# Shaping a nanobody against a bacterial phosphatase domain

The surface this nanobody covers is built mostly from loops, with a short stretch of helix beside them, and it mixes charged side chains with nonpolar ones. It belongs to a bacterial phosphotyrosine protein phosphatase I domain-containing protein.

Target sequence: MTKVLFLCSKNKLRSPTAESIFSNVEGWEVYSAGISNDAEVHVSLEDIEWADYIFVMEKAHKKKLSSKFASAINSQPVISLDIPDSYEYMNKELIKMLKDKVPSLVR

Starting nanobody: QLQLVESGGGLVQAGGSLRLSCTASGSTYDMGWFRQGPGKEREFVAVIFGSDGSKYYVDSVKGRFTISRDNAKNTLYLQMNSLKSEDTAVYYCAARTSPTDRPFAYWGKGTRVTVSS

Here is the predicted structure of the unmutated complex.
Amino acid sequence: MTKVLFLCSKNKLRSPTAESIFSNVEGWEVYSAGISNDAEVHVSLEDIEWADYIFVMEKAHKKKLSSKFASAINSQPVISLDIPDSYEYMNKELIKMLKDKVPSLVR
Amino acid sequence: QLQLVESGGGLVQAGGSLRLSCTASGSTYDMGWFRQGPGKEREFVAVIFGSDGSKYYVDSVKGRFTISRDNAKNTLYLQMNSLKSEDTAVYYCAARTSPTDRPFAYWGKGTRVTVSS
Repeated sequence: MTKVLFLCSKNKLRSPTAESIFSNVEGWEVYSAGISNDAEVHVSLEDIEWADYIFVMEKAHKKKLSSKFASAINSQPVISLDIPDSYEYMNKELIKMLKDKVPSLVR
Repeated sequence: QLQLVESGGGLVQAGGSLRLSCTASGSTYDMGWFRQGPGKEREFVAVIFGSDGSKYYVDSVKGRFTISRDNAKNTLYLQMNSLKSEDTAVYYCAARTSPTDRPFAYWGKGTRVTVSS
């Protein structure tokens, strides 16, 4: 099982959309969380250590994650998808961007 | 195991209205509606999040459909107004029981909605 973690700031729109659309991919185990302390589901040290791939939505998220969890980020890639905070949950354009960007980066 | 039972589907003329219900056998967190039209893949319709009650809809139903829930009755609703032929589908209720469970791990068997012109 490939363990894939999706992060955005609040875990309300972008990362839950990613979790929803990729949860049925065979061979993947998918989870989402937020980097902000007030996120719906706040990311933990255990989540970071669990993941084989970590996707964030913006470069600023990557920087914030590295500063908060530097010791837990060993060899697993942390990749920014560069998806702006302008989409509602399950928006069709957001889904298209995620499906276009994510699968080729997991391997 | 959580069970979800939909009701309220049927035949309706274009421009008409239907109200779908989904009764859950236990506590839920996020609840939503999906649909599968003839020859199409299952698509997202609407969600209500357990955390703050926020609601989101697919663009094609915005302004026409309203999702709501009655926590006391463990019941999710979909009010469908101004129905169009492209709304013809089997409508599925889906739920998540906790914020750490898989999204929409539980599904009903569906209720059929047919919109005639």

Each round makes one mutation in the parent sequence, the best design so far. Residues are numbered sequentially along each chain, not by an antibody scheme. All structures, and whether binding rises or falls, are computed predictions that no measurement has confirmed.

## Round 1

The binder's Ser51 hydrogen-bonds to target Glu40. What does glutamate in place of Ser51 do?

Result: The mutation is predicted to be severely damaging, and no reliable bound structure emerges. Repulsion between the two glutamates is a likely cause.

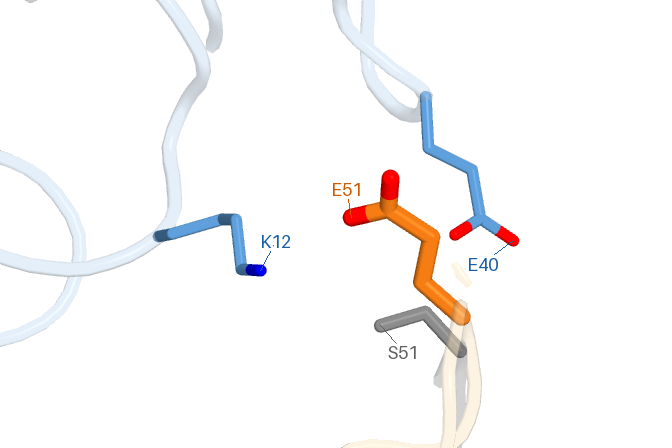
Glutamate (orange) in place of binder Ser51 (gray), with target Lys12 and Glu40 (blue). The close-ups each come from a single predicted structure, whose polar contacts are dashed; the discussion ignores those that don't recur across predictions.

## Round 2

Binder Arg102 hydrogen-bonds to the backbone of target Ser23. How does tyrosine in place of Arg102 fare?

Result: Tyrosine is predicted to be very damaging, leaving the nanobody's placement uncertain. Arginine's charge or flexible reach may be what is missed.

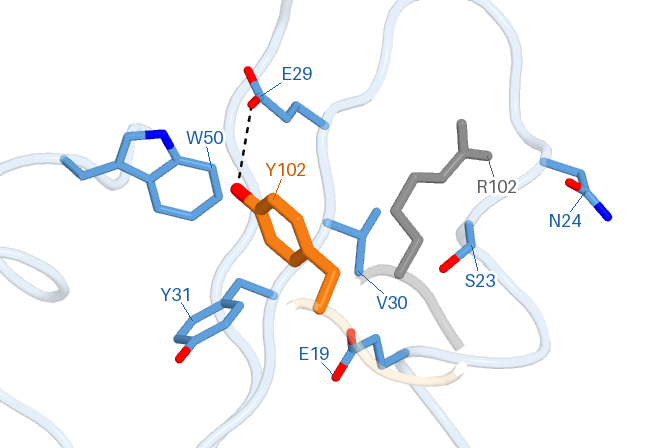
Tyrosine in place of binder Arg102, with target residues including Glu19, Ser23 and Glu29.

## Round 3

Binder Pro103 rests against Glu19 and Ser20 of the target helix. What about threonine in place of Pro103?

Result: A strongly damaging effect is predicted, with no dependable model of the complex. A small polar side chain may be a poor substitute for proline's nonpolar ring.

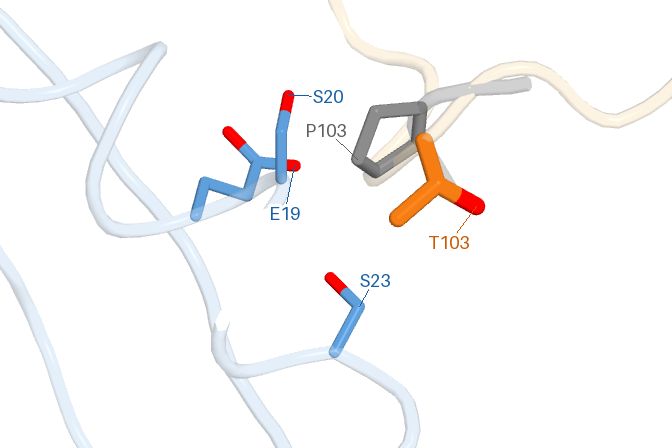
Threonine in place of binder Pro103, with target Glu19, Ser20 and Ser23.

## Round 4

Binder Tyr56 lies against target Leu13, Glu88 and Tyr89. What follows from asparagine in place of Tyr56?

Result: This is predicted to be highly damaging, and the binding mode becomes unclear. Asparagine is probably too short and polar to cover the same surface.

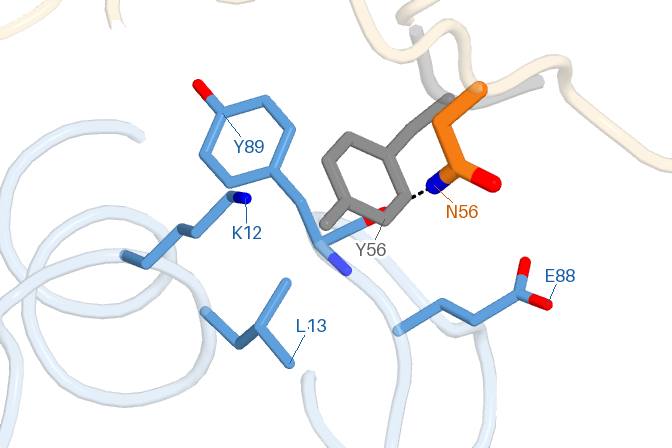
Asparagine in place of binder Tyr56, with target Lys12, Leu13, Glu88 and Tyr89.

## Round 5

Binder Thr100 only grazes target Tyr31. What happens with arginine in place of Thr100?

Result: Arginine is predicted to be advantageous and joins the parent sequence. It lies against target Tyr31, hydrogen-bonds to it and forms a salt bridge with target Asp47. The long, positive side chain appears to reach partners that threonine cannot.

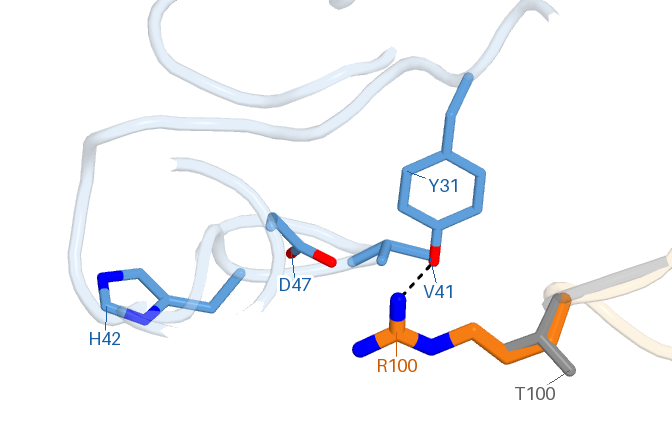
Arginine in place of binder Thr100, with target Tyr31, Val41, His42 and Asp47.

## Round 6

Binder Pro103 still sits against target Glu19 and Ser20. How does leucine in place of Pro103 compare?

Result: Leucine is predicted to be tolerated, with no clear gain, so proline stays. It contacts target Pro16, Glu19 and Tyr89, and its backbone hydrogen-bonds to Glu19. Binder Tyr29 and Arg100 also gain contacts, but binder Arg96 loses its salt bridge to Glu19, which may offset the gains.

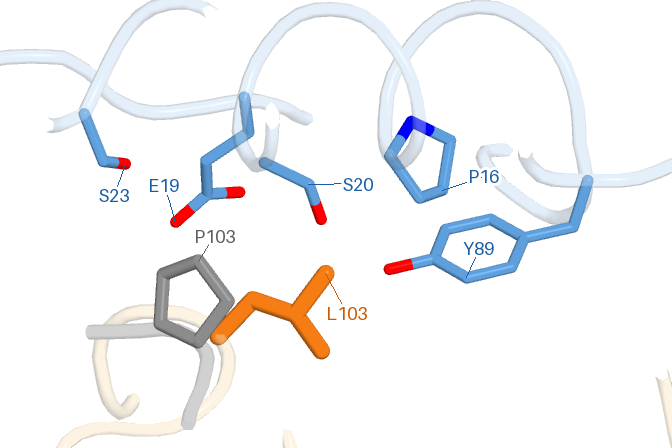
Leucine in place of binder Pro103, with target Pro16, Glu19, Ser20 and Tyr89.

## Round 7

Binder Tyr56 still meets target Leu13, Glu88 and Tyr89. What does asparagine in place of Tyr56 do now that the parent sequence carries Arg100?

Result: Again it is predicted to be severely damaging, without a trustworthy bound arrangement. The arginine's contacts apparently cannot make up for the missing ring.

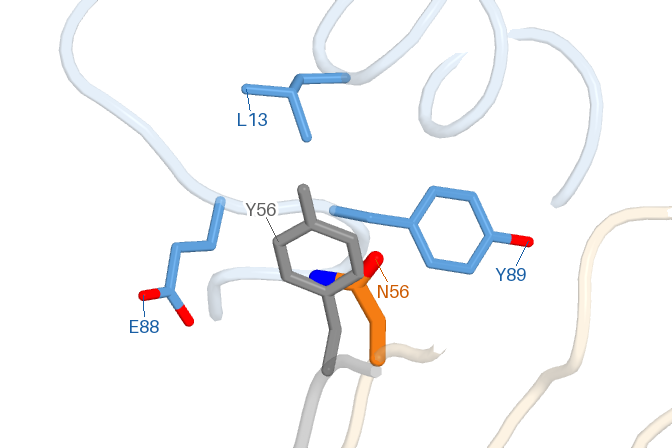
Asparagine in place of binder Tyr56, with target Leu13, Glu88 and Tyr89.

## Round 8

What comes of glutamate in place of binder Pro103, which touches target Glu19 and Ser20?

Result: Glutamate is predicted to be very damaging, and the complex cannot be modelled with confidence. Its negative charge plausibly repels Glu19.

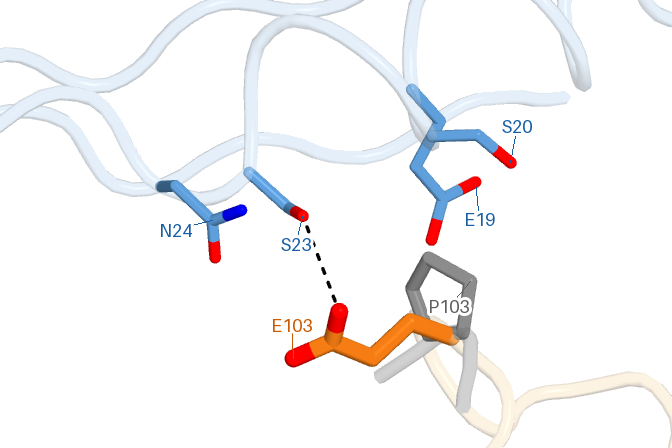
Glutamate in place of binder Pro103, with target Glu19, Ser20, Ser23 and Asn24.

## Round 9

Binder Tyr29 hydrogen-bonds to target Glu40. What is the effect of phenylalanine in place of Tyr29?

Result: The mutation is predicted to be tolerated but neutral, and it is not kept. Phenylalanine only brushes Glu40, while binder Pro103 gains contact with target Ser23. The tyrosine hydroxyl seems to contribute little in this parent sequence.

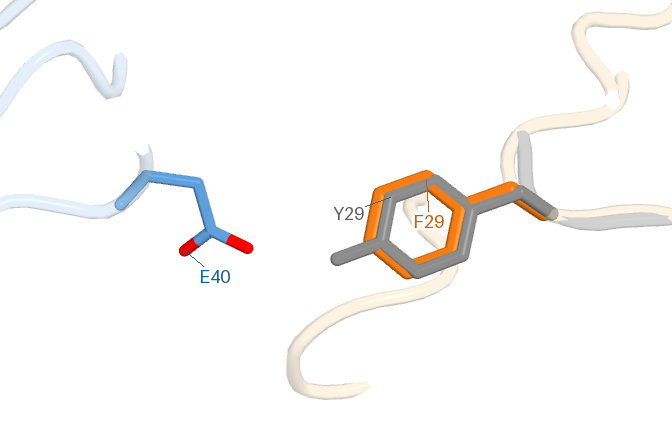
Phenylalanine in place of binder Tyr29, with target Glu40.

## Round 10

Binder Arg102 now has no consistent contact with the target. What happens with glutamate in place of Arg102?

Result: Reversing the charge is predicted to be highly damaging, and no convincing complex forms. Direct contacts do not explain this, although repulsion from acidic target residues is possible.

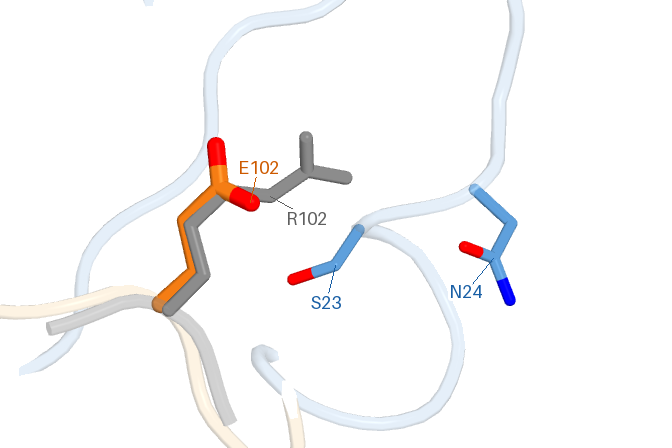
Glutamate in place of binder Arg102, with target Ser23 and Asn24.

## Round 11

Binder Ser51 both touches and hydrogen-bonds to target Glu40. How does aspartate in place of Ser51 fare?

Result: Aspartate is predicted to be damaging, so serine stays. It gains a salt bridge with target Lys12 and still touches Glu40, but the hydrogen bond gives way to a close pairing of negative charges. That cost probably outweighs the new bridge.

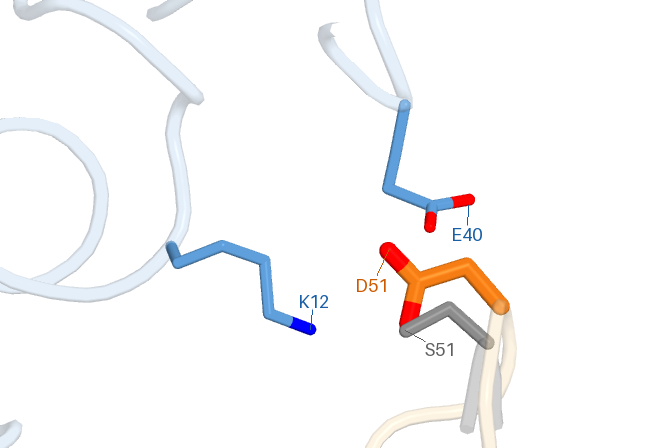
Aspartate in place of binder Ser51, with target Lys12 and Glu40.

## Round 12

Binder Pro99 makes glancing contact with target Val41. What does leucine in place of Pro99 do?

Result: Predicted binding is about the same, so leucine is tolerated but not adopted. It sits more fully against Val41, while binder Arg100 loses its hydrogen bond to target Tyr31. The two effects may cancel.

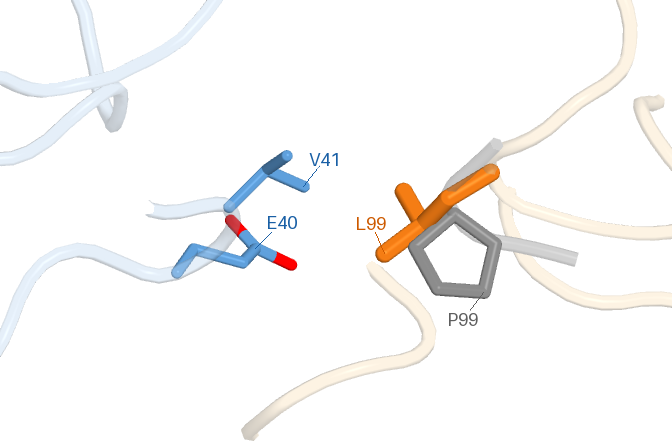
Leucine in place of binder Pro99, with target Glu40 and Val41.

## Round 13

What about isoleucine in place of binder Pro103, where the proline ring meets target Glu19 and Ser20?

Result: This mutation is predicted to be advantageous and is carried forward. Isoleucine keeps both contacts, reaches target Tyr89 and hydrogen-bonds to Glu19 through its backbone, which has the NH that proline lacks. Binder Arg100 gains a backbone hydrogen bond to target Tyr31, while binder Arg96 loses its bridge to Glu19.

Leucine makes a similar trade for no net gain, and threonine shares isoleucine's branching yet fares badly. Shape and nonpolar character therefore seem to matter together.

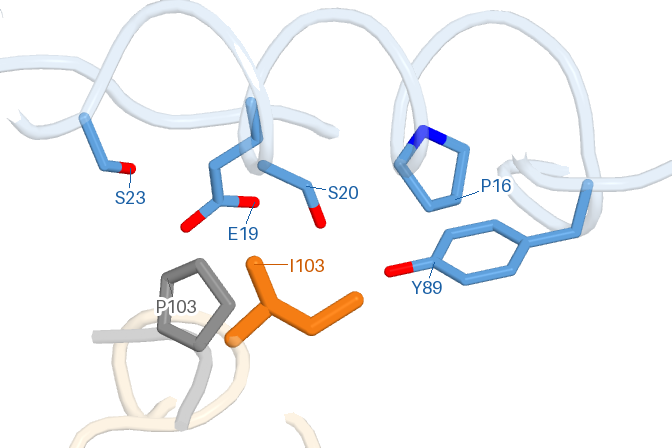
Isoleucine in place of binder Pro103, with target Pro16, Glu19, Ser20 and Tyr89.

## Round 14

Binder Tyr56 covers target Leu13, Glu88 and Tyr89. How does tryptophan in place of Tyr56 compare?

Result: Tryptophan is predicted to be strongly damaging, and the nanobody finds no clear position. The larger ring may not fit, which suggests that being aromatic is not enough here.

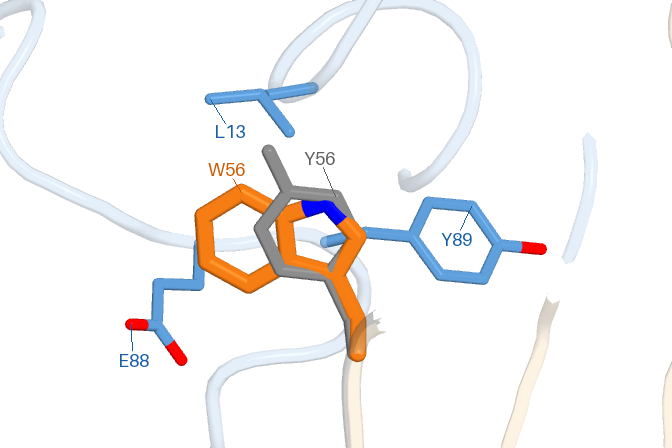
Tryptophan in place of binder Tyr56, overlaid on the earlier design's pose, with target Leu13, Glu88 and Tyr89.

## Round 15

Binder Phe49 leans on target Tyr89. What follows from tryptophan in place of Phe49?

Result: The change is predicted to be highly advantageous and enters the parent sequence. Tryptophan keeps the Tyr89 contact, extends to target Lys12, Pro16 and Glu40, and hydrogen-bonds to the Lys12 backbone. Its broad ring and NH donor probably use space that phenylalanine leaves empty.

Binder Tyr29, Asp30 and Gly50 also gain contacts with Glu40. These gains appear to outweigh the contacts lost between binder Tyr56 and target Tyr89, and between binder Arg100 and target Tyr31 and Val41.

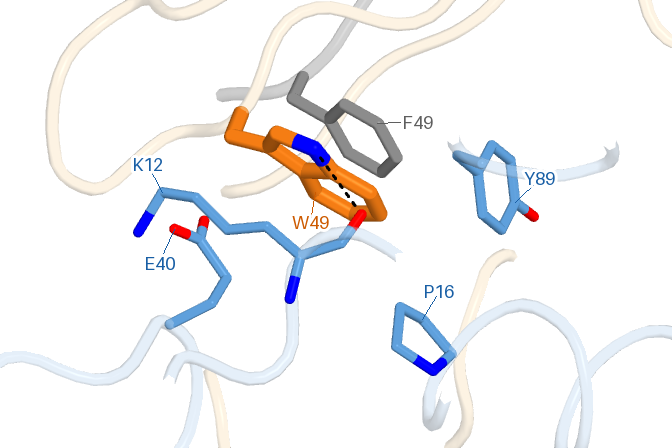
Tryptophan in place of binder Phe49, with target Lys12, Pro16, Glu40 and Tyr89.

## Round 16

Binder Tyr56 now rests on target Leu13 and Glu88. What does arginine in place of Tyr56 do?

Result: A severely damaging effect is predicted, with no reliable bound structure. Although arginine could in principle pair with Glu88, it probably cannot reproduce the fit of the tyrosine ring.

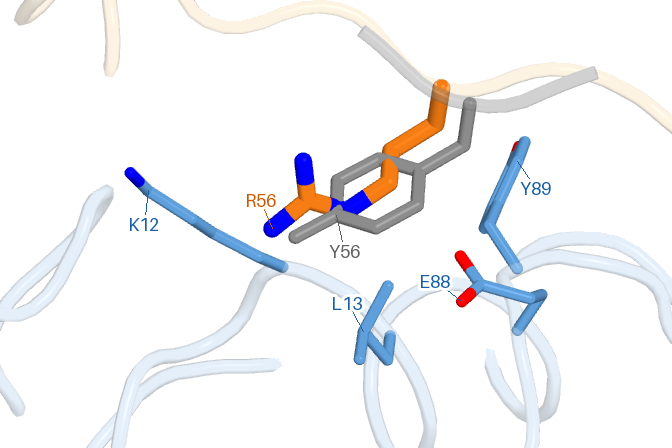
Arginine in place of binder Tyr56, with target Lys12, Leu13, Glu88 and Tyr89.

## Round 17

Binder Tyr29 now lies against target Glu40 and hydrogen-bonds to its backbone. What happens with histidine in place of Tyr29?

Result: Histidine is predicted to be very damaging, so tyrosine stays. It hydrogen-bonds to Glu40 but loses the packing and the backbone bond. Binder Pro99 also loses contact with target Val41, while binder Arg100 gains a hydrogen bond to the backbone of target His42. Since phenylalanine is tolerated in an earlier parent sequence, histidine's smaller, more polar ring may be the problem.

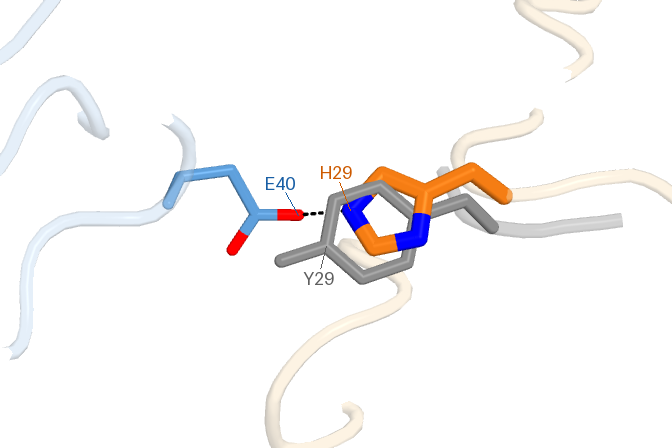
Histidine in place of binder Tyr29, with target Glu40.

## What the target wants from a binder

The best design has tryptophan in place of Phe49, arginine in place of Thr100 and isoleucine in place of Pro103. It is predicted to bind far better than the starting nanobody, and its interface is modelled with confidence.

Final sequence: QLQLVESGGGLVQAGGSLRLSCTASGSTYDMGWFRQGPGKEREFVAVIWGSDGSKYYVDSVKGRFTISRDNAKNTLYLQMNSLKSEDTAVYYCAARTSPRDRIFAYWGKGTRVTVSS

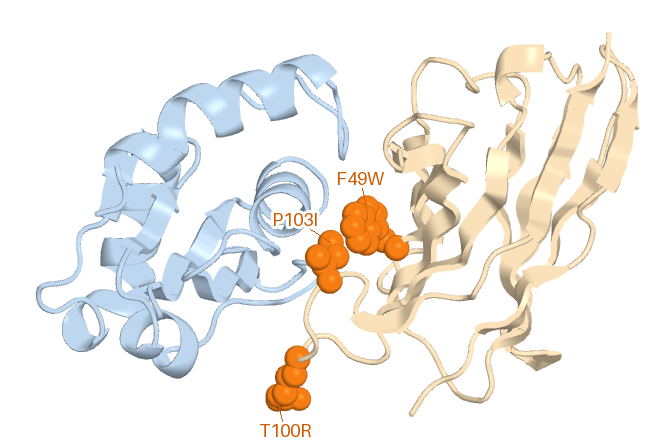
The final complex, with the target in pale blue, the binder in pale orange, and binder Trp49, Arg100 and Ile103 as orange spheres.

The predictions favor a nonpolar core around target Tyr89, supplied by binder Phe44, Val47, Trp49, Ile103 and Phe104. Position 49 benefits from a large ring that can donate a hydrogen bond, and position 103 from a branched nonpolar side chain. Beside this core, binder position 56 prefers tyrosine to every replacement tried.

At target Glu40, the predictions favor a small neutral hydrogen-bonding residue at binder position 51 and a six-membered aromatic ring at position 29. In the final model, binder Asp52, Lys62 and Arg96 form salt bridges with target Lys12, Glu88 and Glu19, respectively. Arginine is also favored at binder positions 100 and 102, although neither shows a steady contact in that model.

The predictions argue against acidic side chains at binder positions 51, 102 and 103, as well as histidine at 29, tyrosine at 102 and threonine at 103. Added bulk is favored only where it appears to fit and to gain more than it disturbs.